Side-chain replacements in a minibinder against a bacterial DUF2780 protein

Target, a DUF2780 domain-containing protein: MSSFDIKEKTLDLIELLIKKLGINHQQAMGGAGLILQVAKDKLDGSDFSELAKHISGLDDILAAAPKSGGLMGSLGGLASGLGGGGDKIAMMTKLAGGFSKLDLGTDMIMKFFPVIETYFRKKGDDALDSVLNKITNKFG

Starting binder, 65 residues: MSKRERRRRVRRIVRRIVRAAKKRGSPIARIVTLLALYREEMRRAGPSLAEAFELLMLALDGLSA

The site was largely helical, with hydrophobic target residues such as V38, L51, M92, F113 and F120 bordered by charged K42, D47 and E117. The binder met it mainly through its second and third helices. All structures and binding outcomes here came from computation, not experiment.

1. The first candidate changed L to F at position 56, in helix 3, where leucine touched target F113. With this replacement, the predicted interaction was strengthened. Phenylalanine kept F113 and reached target I35 and V38, probably filling hydrophobic space that leucine left open. This became the parent sequence.

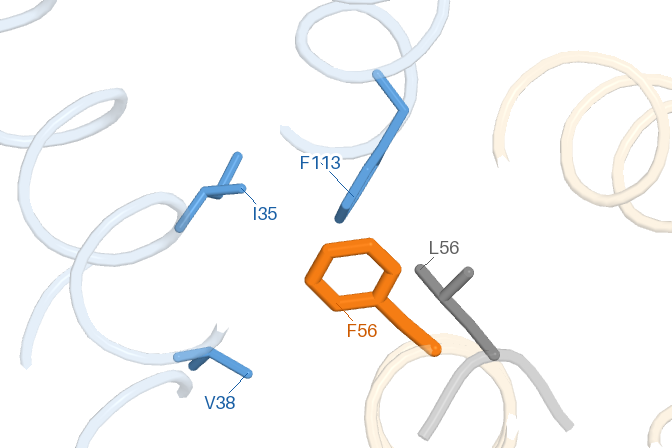
L to F at position 56 beside target I35, V38 and F113, with the old side chain gray, the new orange and target residues blue. The close-ups each come from a single predicted structure, whose polar contacts are dashed; the text counts only contacts that most of the models share.

2. Three helix 3 replacements followed: A to S at 52, F to Y at 56 and D to H at 61. Alanine had touched target M110, phenylalanine lay against I35, V38 and F113, and aspartate paired with K42. Versus the parent sequence, this was probably a far weaker binder. No reliable pose emerged; burying hydroxyls or losing the salt bridge could have been responsible.

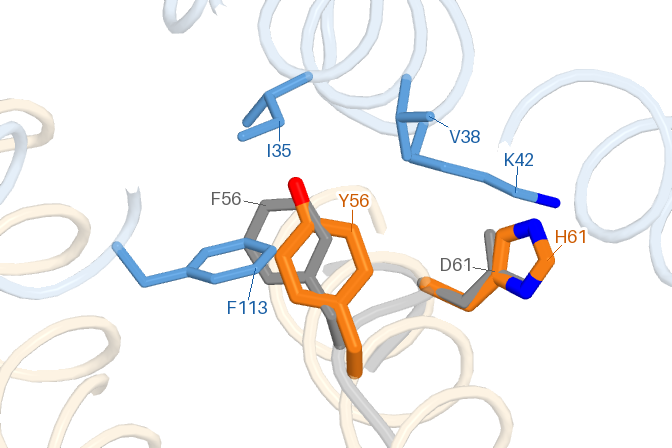
F to Y at 56 and D to H at 61, overlaid on the parent pose near target I35, V38, K42 and F113.

3. Next came I to F at 31, in helix 2, and F to M at 53, in helix 3. Isoleucine had contacted target L43 and L51, and phenylalanine L95, F99, I109 and F113. The candidate showed improved predicted binding. Binder F31 added target F120, while M53 settled against M92 and F113. Aromatic packing or methionine's flexibility may have helped, and both replacements were carried forward.

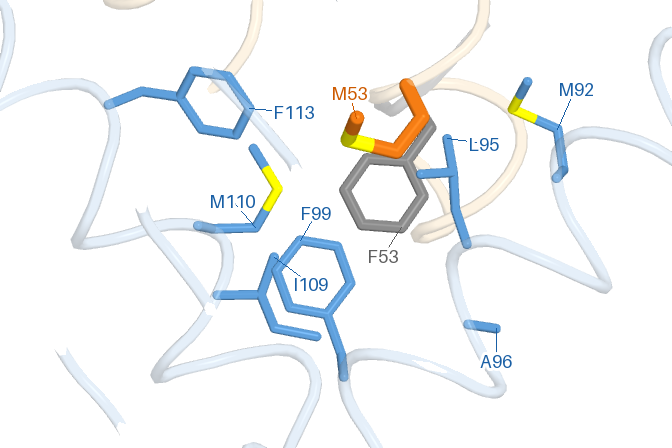
F to M at 53 among target M92, L95, F99, I109 and F113.

4. This candidate combined L to V at 37, M to R at 57 and L to V at 60. The old residues touched, respectively, target I135; V38, M91 and M92; and V38, A39, K42 and L43. Swapping these in left a much weaker predicted binder. It could not be placed confidently, perhaps because shorter valines and a charge among methionines spoiled the packing.

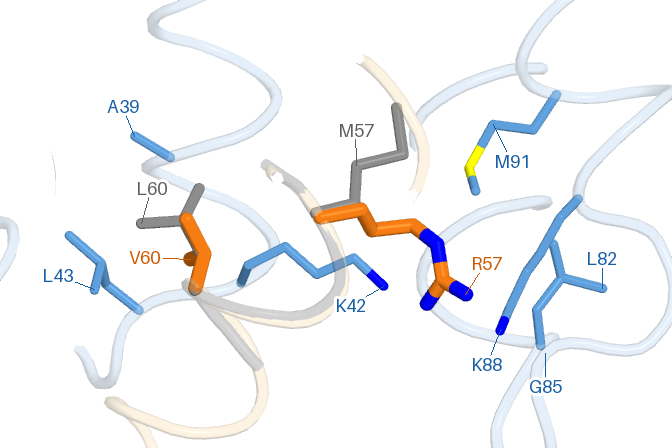
M to R at 57 and L to V at 60, overlaid on the parent pose near target K42, L43, K88 and M91.

5. E to V at 54 replaced a helix 3 glutamate lying against target K88 and M92. The change hurt predicted binding. Valine retained only M92, suggesting that it was too short to reach the lysine; its branched shape also suits helices poorly.

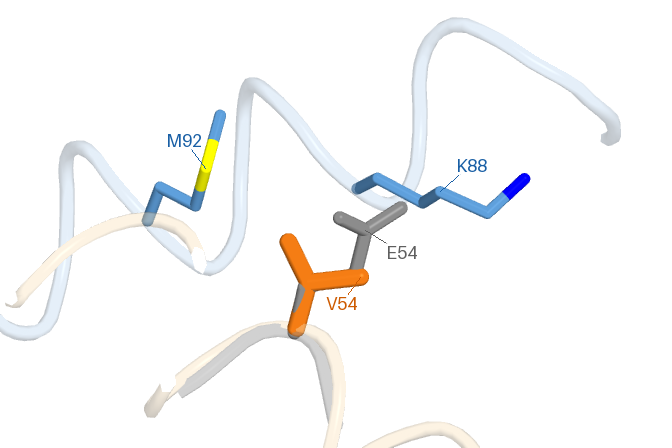
E to V at 54 beside target K88 and M92.

6. Here the replacements were P to A at 27, M to V at 42 and E to L at 54. Proline had touched target D47 and E50, methionine M110, and glutamate K88 and M92. Once they were made, the modelled interaction grew stronger. Each position kept its partners, so the contacts did not explain the gain, although leucine, unlike valine, still reached K88. All three entered the parent sequence.

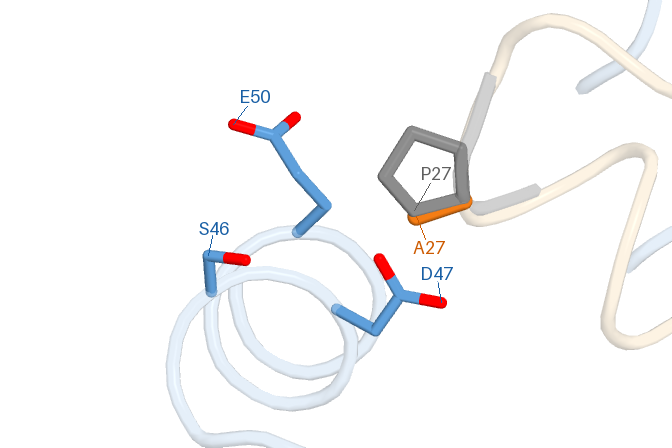
P to A at 27 beside target S46, D47 and E50.

7. F to Y at 56, L to Y at 60 and D to K at 61 altered the helix 3 face covering target I35, V38, K42, L43 and F113. Against the parent sequence, the candidate was expected to bind far more weakly. It lacked a dependable pose. The tyrosines may have crowded the surface, and lysine put a like charge beside target K42.

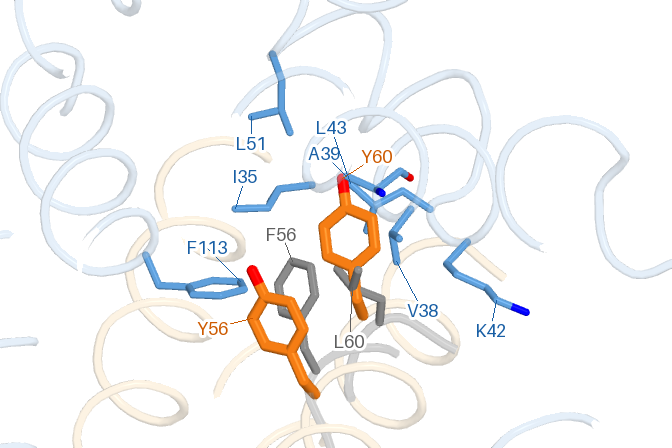
L to Y at 60 and F to Y at 56, overlaid on the parent pose near target V38, K42, L43 and F113.

8. The next set was R to A at 16, F to N at 31 and A to I at 50. Arginine, in helix 1, had no stable partner; phenylalanine contacted target L43, L51 and F120; alanine grazed M92. This candidate showed sharply reduced predicted binding. Its placement was uncertain, plausibly because polar asparagine suited that hydrophobic patch poorly, though its effect was not isolated.

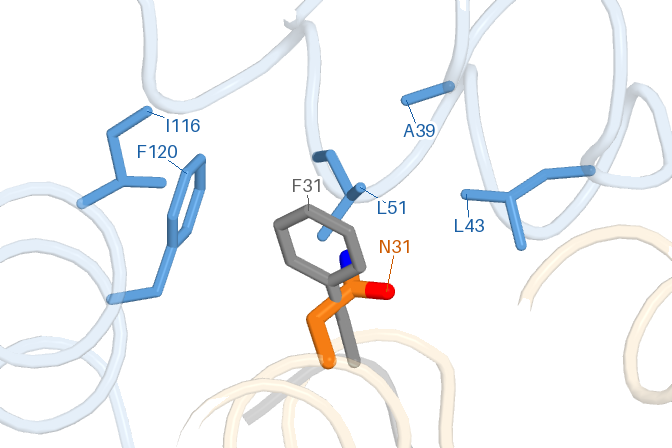
F to N at 31, overlaid on the parent pose near target L43, L51 and F120.

9. Helix 2 received A to S at 36, V to S at 42 and R to M at 43. Alanine had brushed target E117, L132 and T136, valine rested on M110, and arginine had no lasting contact. These replacements made for a far weaker modelled binder. Binder S36 skimmed target E117 and R121, S42 only grazed M110, and M43 found no partner. Contacts with target L128, V131 and I135 also disappeared, suggesting that the helix had shifted.

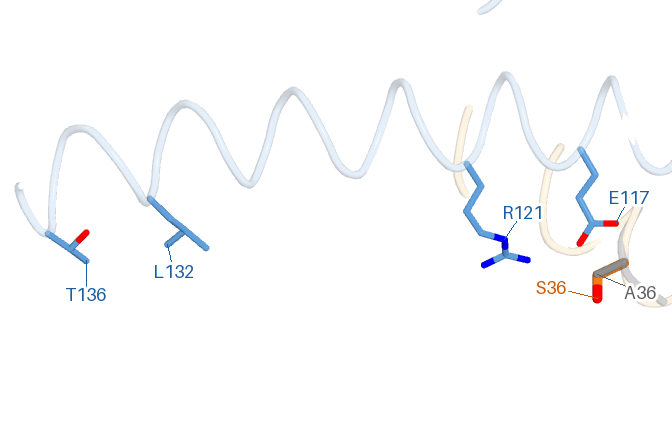
A to S at 36 near target E117, R121, L132 and T136.

10. A to V at 36 was paired with D to G at 61. Alanine lay lightly against target E117, L132 and T136, while aspartate formed the K42 salt bridge. The change badly hurt predicted binding. No convincing complex resulted; valine may have been too bulky, and glycine removed the charge and could have loosened helix 3.

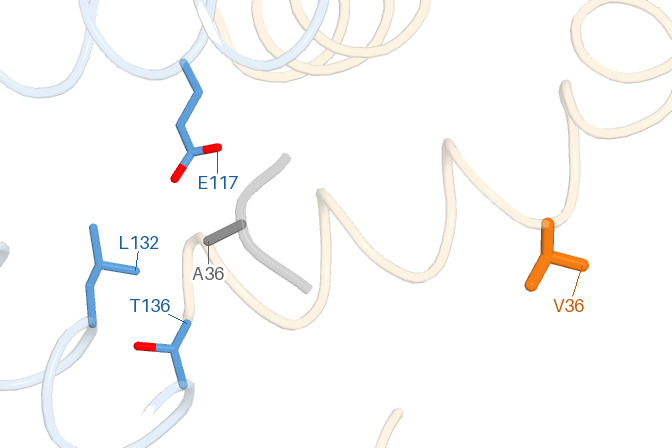
A to V at 36, overlaid on the parent pose near target E117, L132 and T136.

11. L to R at 35 replaced a helix 2 leucine resting on target I116 and E117. With arginine there, the computed interaction was severely undermined. No trustworthy pose remained. Despite the neighbouring glutamate, this position apparently needed nonpolar packing more than an opposite charge.

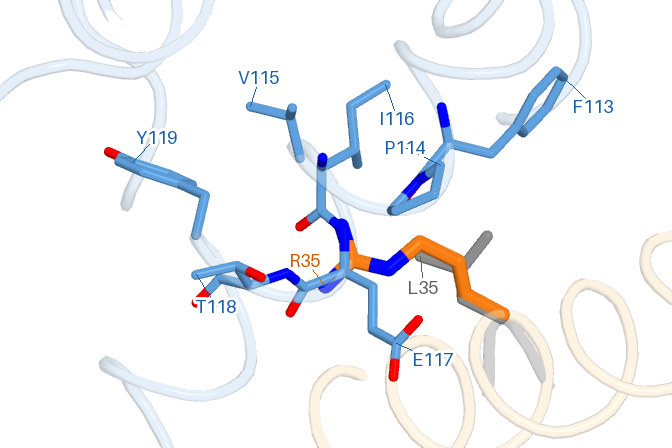
L to R at 35, overlaid on the parent pose near target F113, I116 and E117.

12. This candidate carried L to F at 35, F to L at 56 and L to F at 60. Position 35 had touched target I116 and E117, and the other two covered the patch around V38. Versus the parent sequence, it was probably much weaker. It could not be positioned reliably. Leucine 56 had been tolerated in the starting binder, so crowding by the new rings seemed a likely contributor.

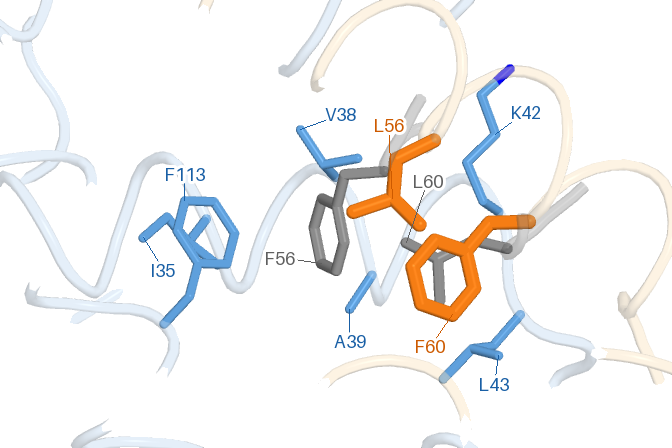
L to F at 60 and F to L at 56, overlaid on the parent pose near target V38, K42, L43 and F113.

13. S to Q at 64, near the end of helix 3, replaced a serine that hydrogen-bonded to the backbone of target K42 and touched L43. The candidate showed greatly reduced predicted binding. Glutamine merely brushed target K42, L43 and D44, while binder F31 lost target L43 and binder Y38 lost target M110. The longer side chain probably could not reproduce serine's close hydrogen bond.

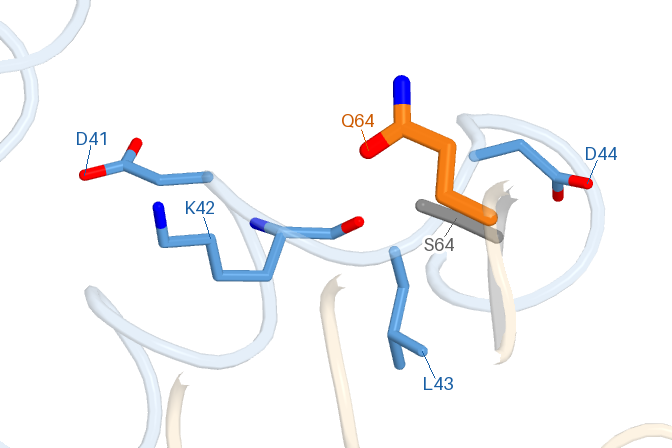
S to Q at 64 beside target D41, K42, L43 and D44.

14. R to L at 24 accompanied V to F at 42 and R to S at 43. The loop arginine at 24 had leaned on target V131 and the valine on M110, while position 43 had no steady partner. Introducing these left a far weaker predicted binder. With no credible pose the cause was unclear, though phenylalanine may have been too large beside target M110.

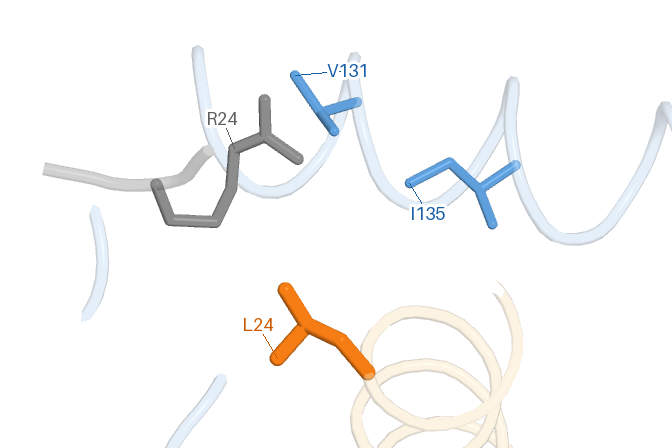
R to L at 24, overlaid on the parent pose near target V131 and I135.

15. R to K at 24 kept the charge of the loop residue touching target V131. The change was unfavorable for predicted binding. Lysine made no steady contact, and helix 2 lost packing on target L128 and I135, although binder D61 gained a salt bridge to target K88. Arginine's reach and flat end group apparently mattered beyond its charge.

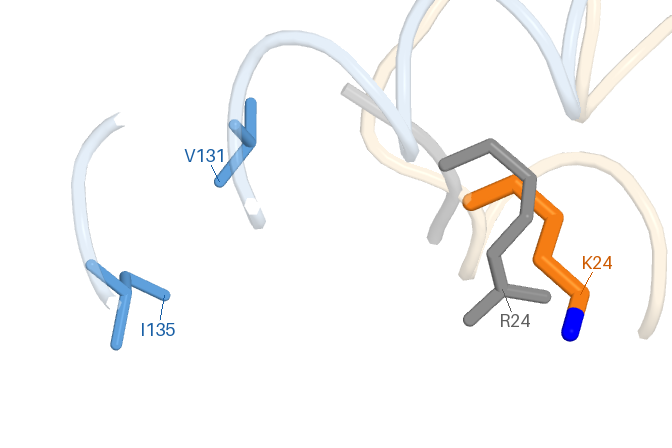
R to K at 24 near target V131 and I135.

16. R to W at 30 and T to W at 33 replaced, in helix 2, the salt-bridge partner of target D47 and a threonine grazing L128, L132 and I135. Once both were made, the predicted interaction was greatly weakened. No well-defined pose was found, plausibly reflecting the lost ion pair, excess bulk or both.

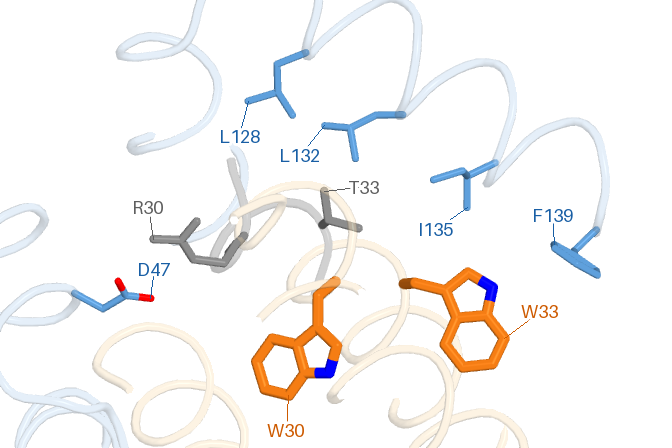
T to W at 33 and R to W at 30, overlaid on the parent pose near target D47, L128, L132 and I135.

The best design was candidate 6, carrying A27, F31, V42, M53, L54 and F56. It had a confidently modelled interface and was predicted to bind far better than the starting binder.

Final sequence: MSKRERRRRVRRIVRRIVRAAKKRGSAIARFVTLLALYREEVRRAGPSLAEAMLLFMLALDGLSA

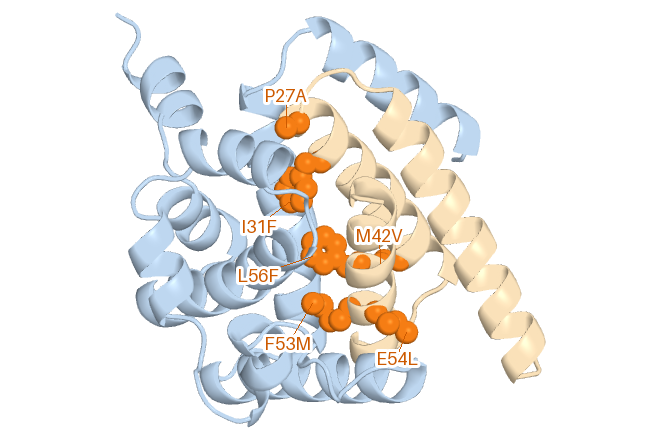
The whole final complex, with the target pale blue, the binder pale orange and side chains differing from the start as orange spheres.

The predictions favored closely fitted hydrophobic side chains on helices 2 and 3. The clearest case was binder F56 against target I35, V38 and F113. Binder F31 against target L43, L51 and F120, M53 against M92, L95 and F113, and L54 against K88 and M92 were favored only within combinations. Binder I28, V32, L35, M57 and L60 supplied further nonpolar packing.

Around that core, the models favored a small hydrogen-bonding serine at binder position 64 and arginine at 24. They also retained salt bridges from binder R30, R39 and D61 to target D47, E117 and K42, respectively, though none was tested alone. They disfavored arginine at 35, valine at 54, glutamine at 64 and lysine at 24 and, less certainly, polar groups on hydrophobic patches or extra bulk at 33, 36, 42 and 60.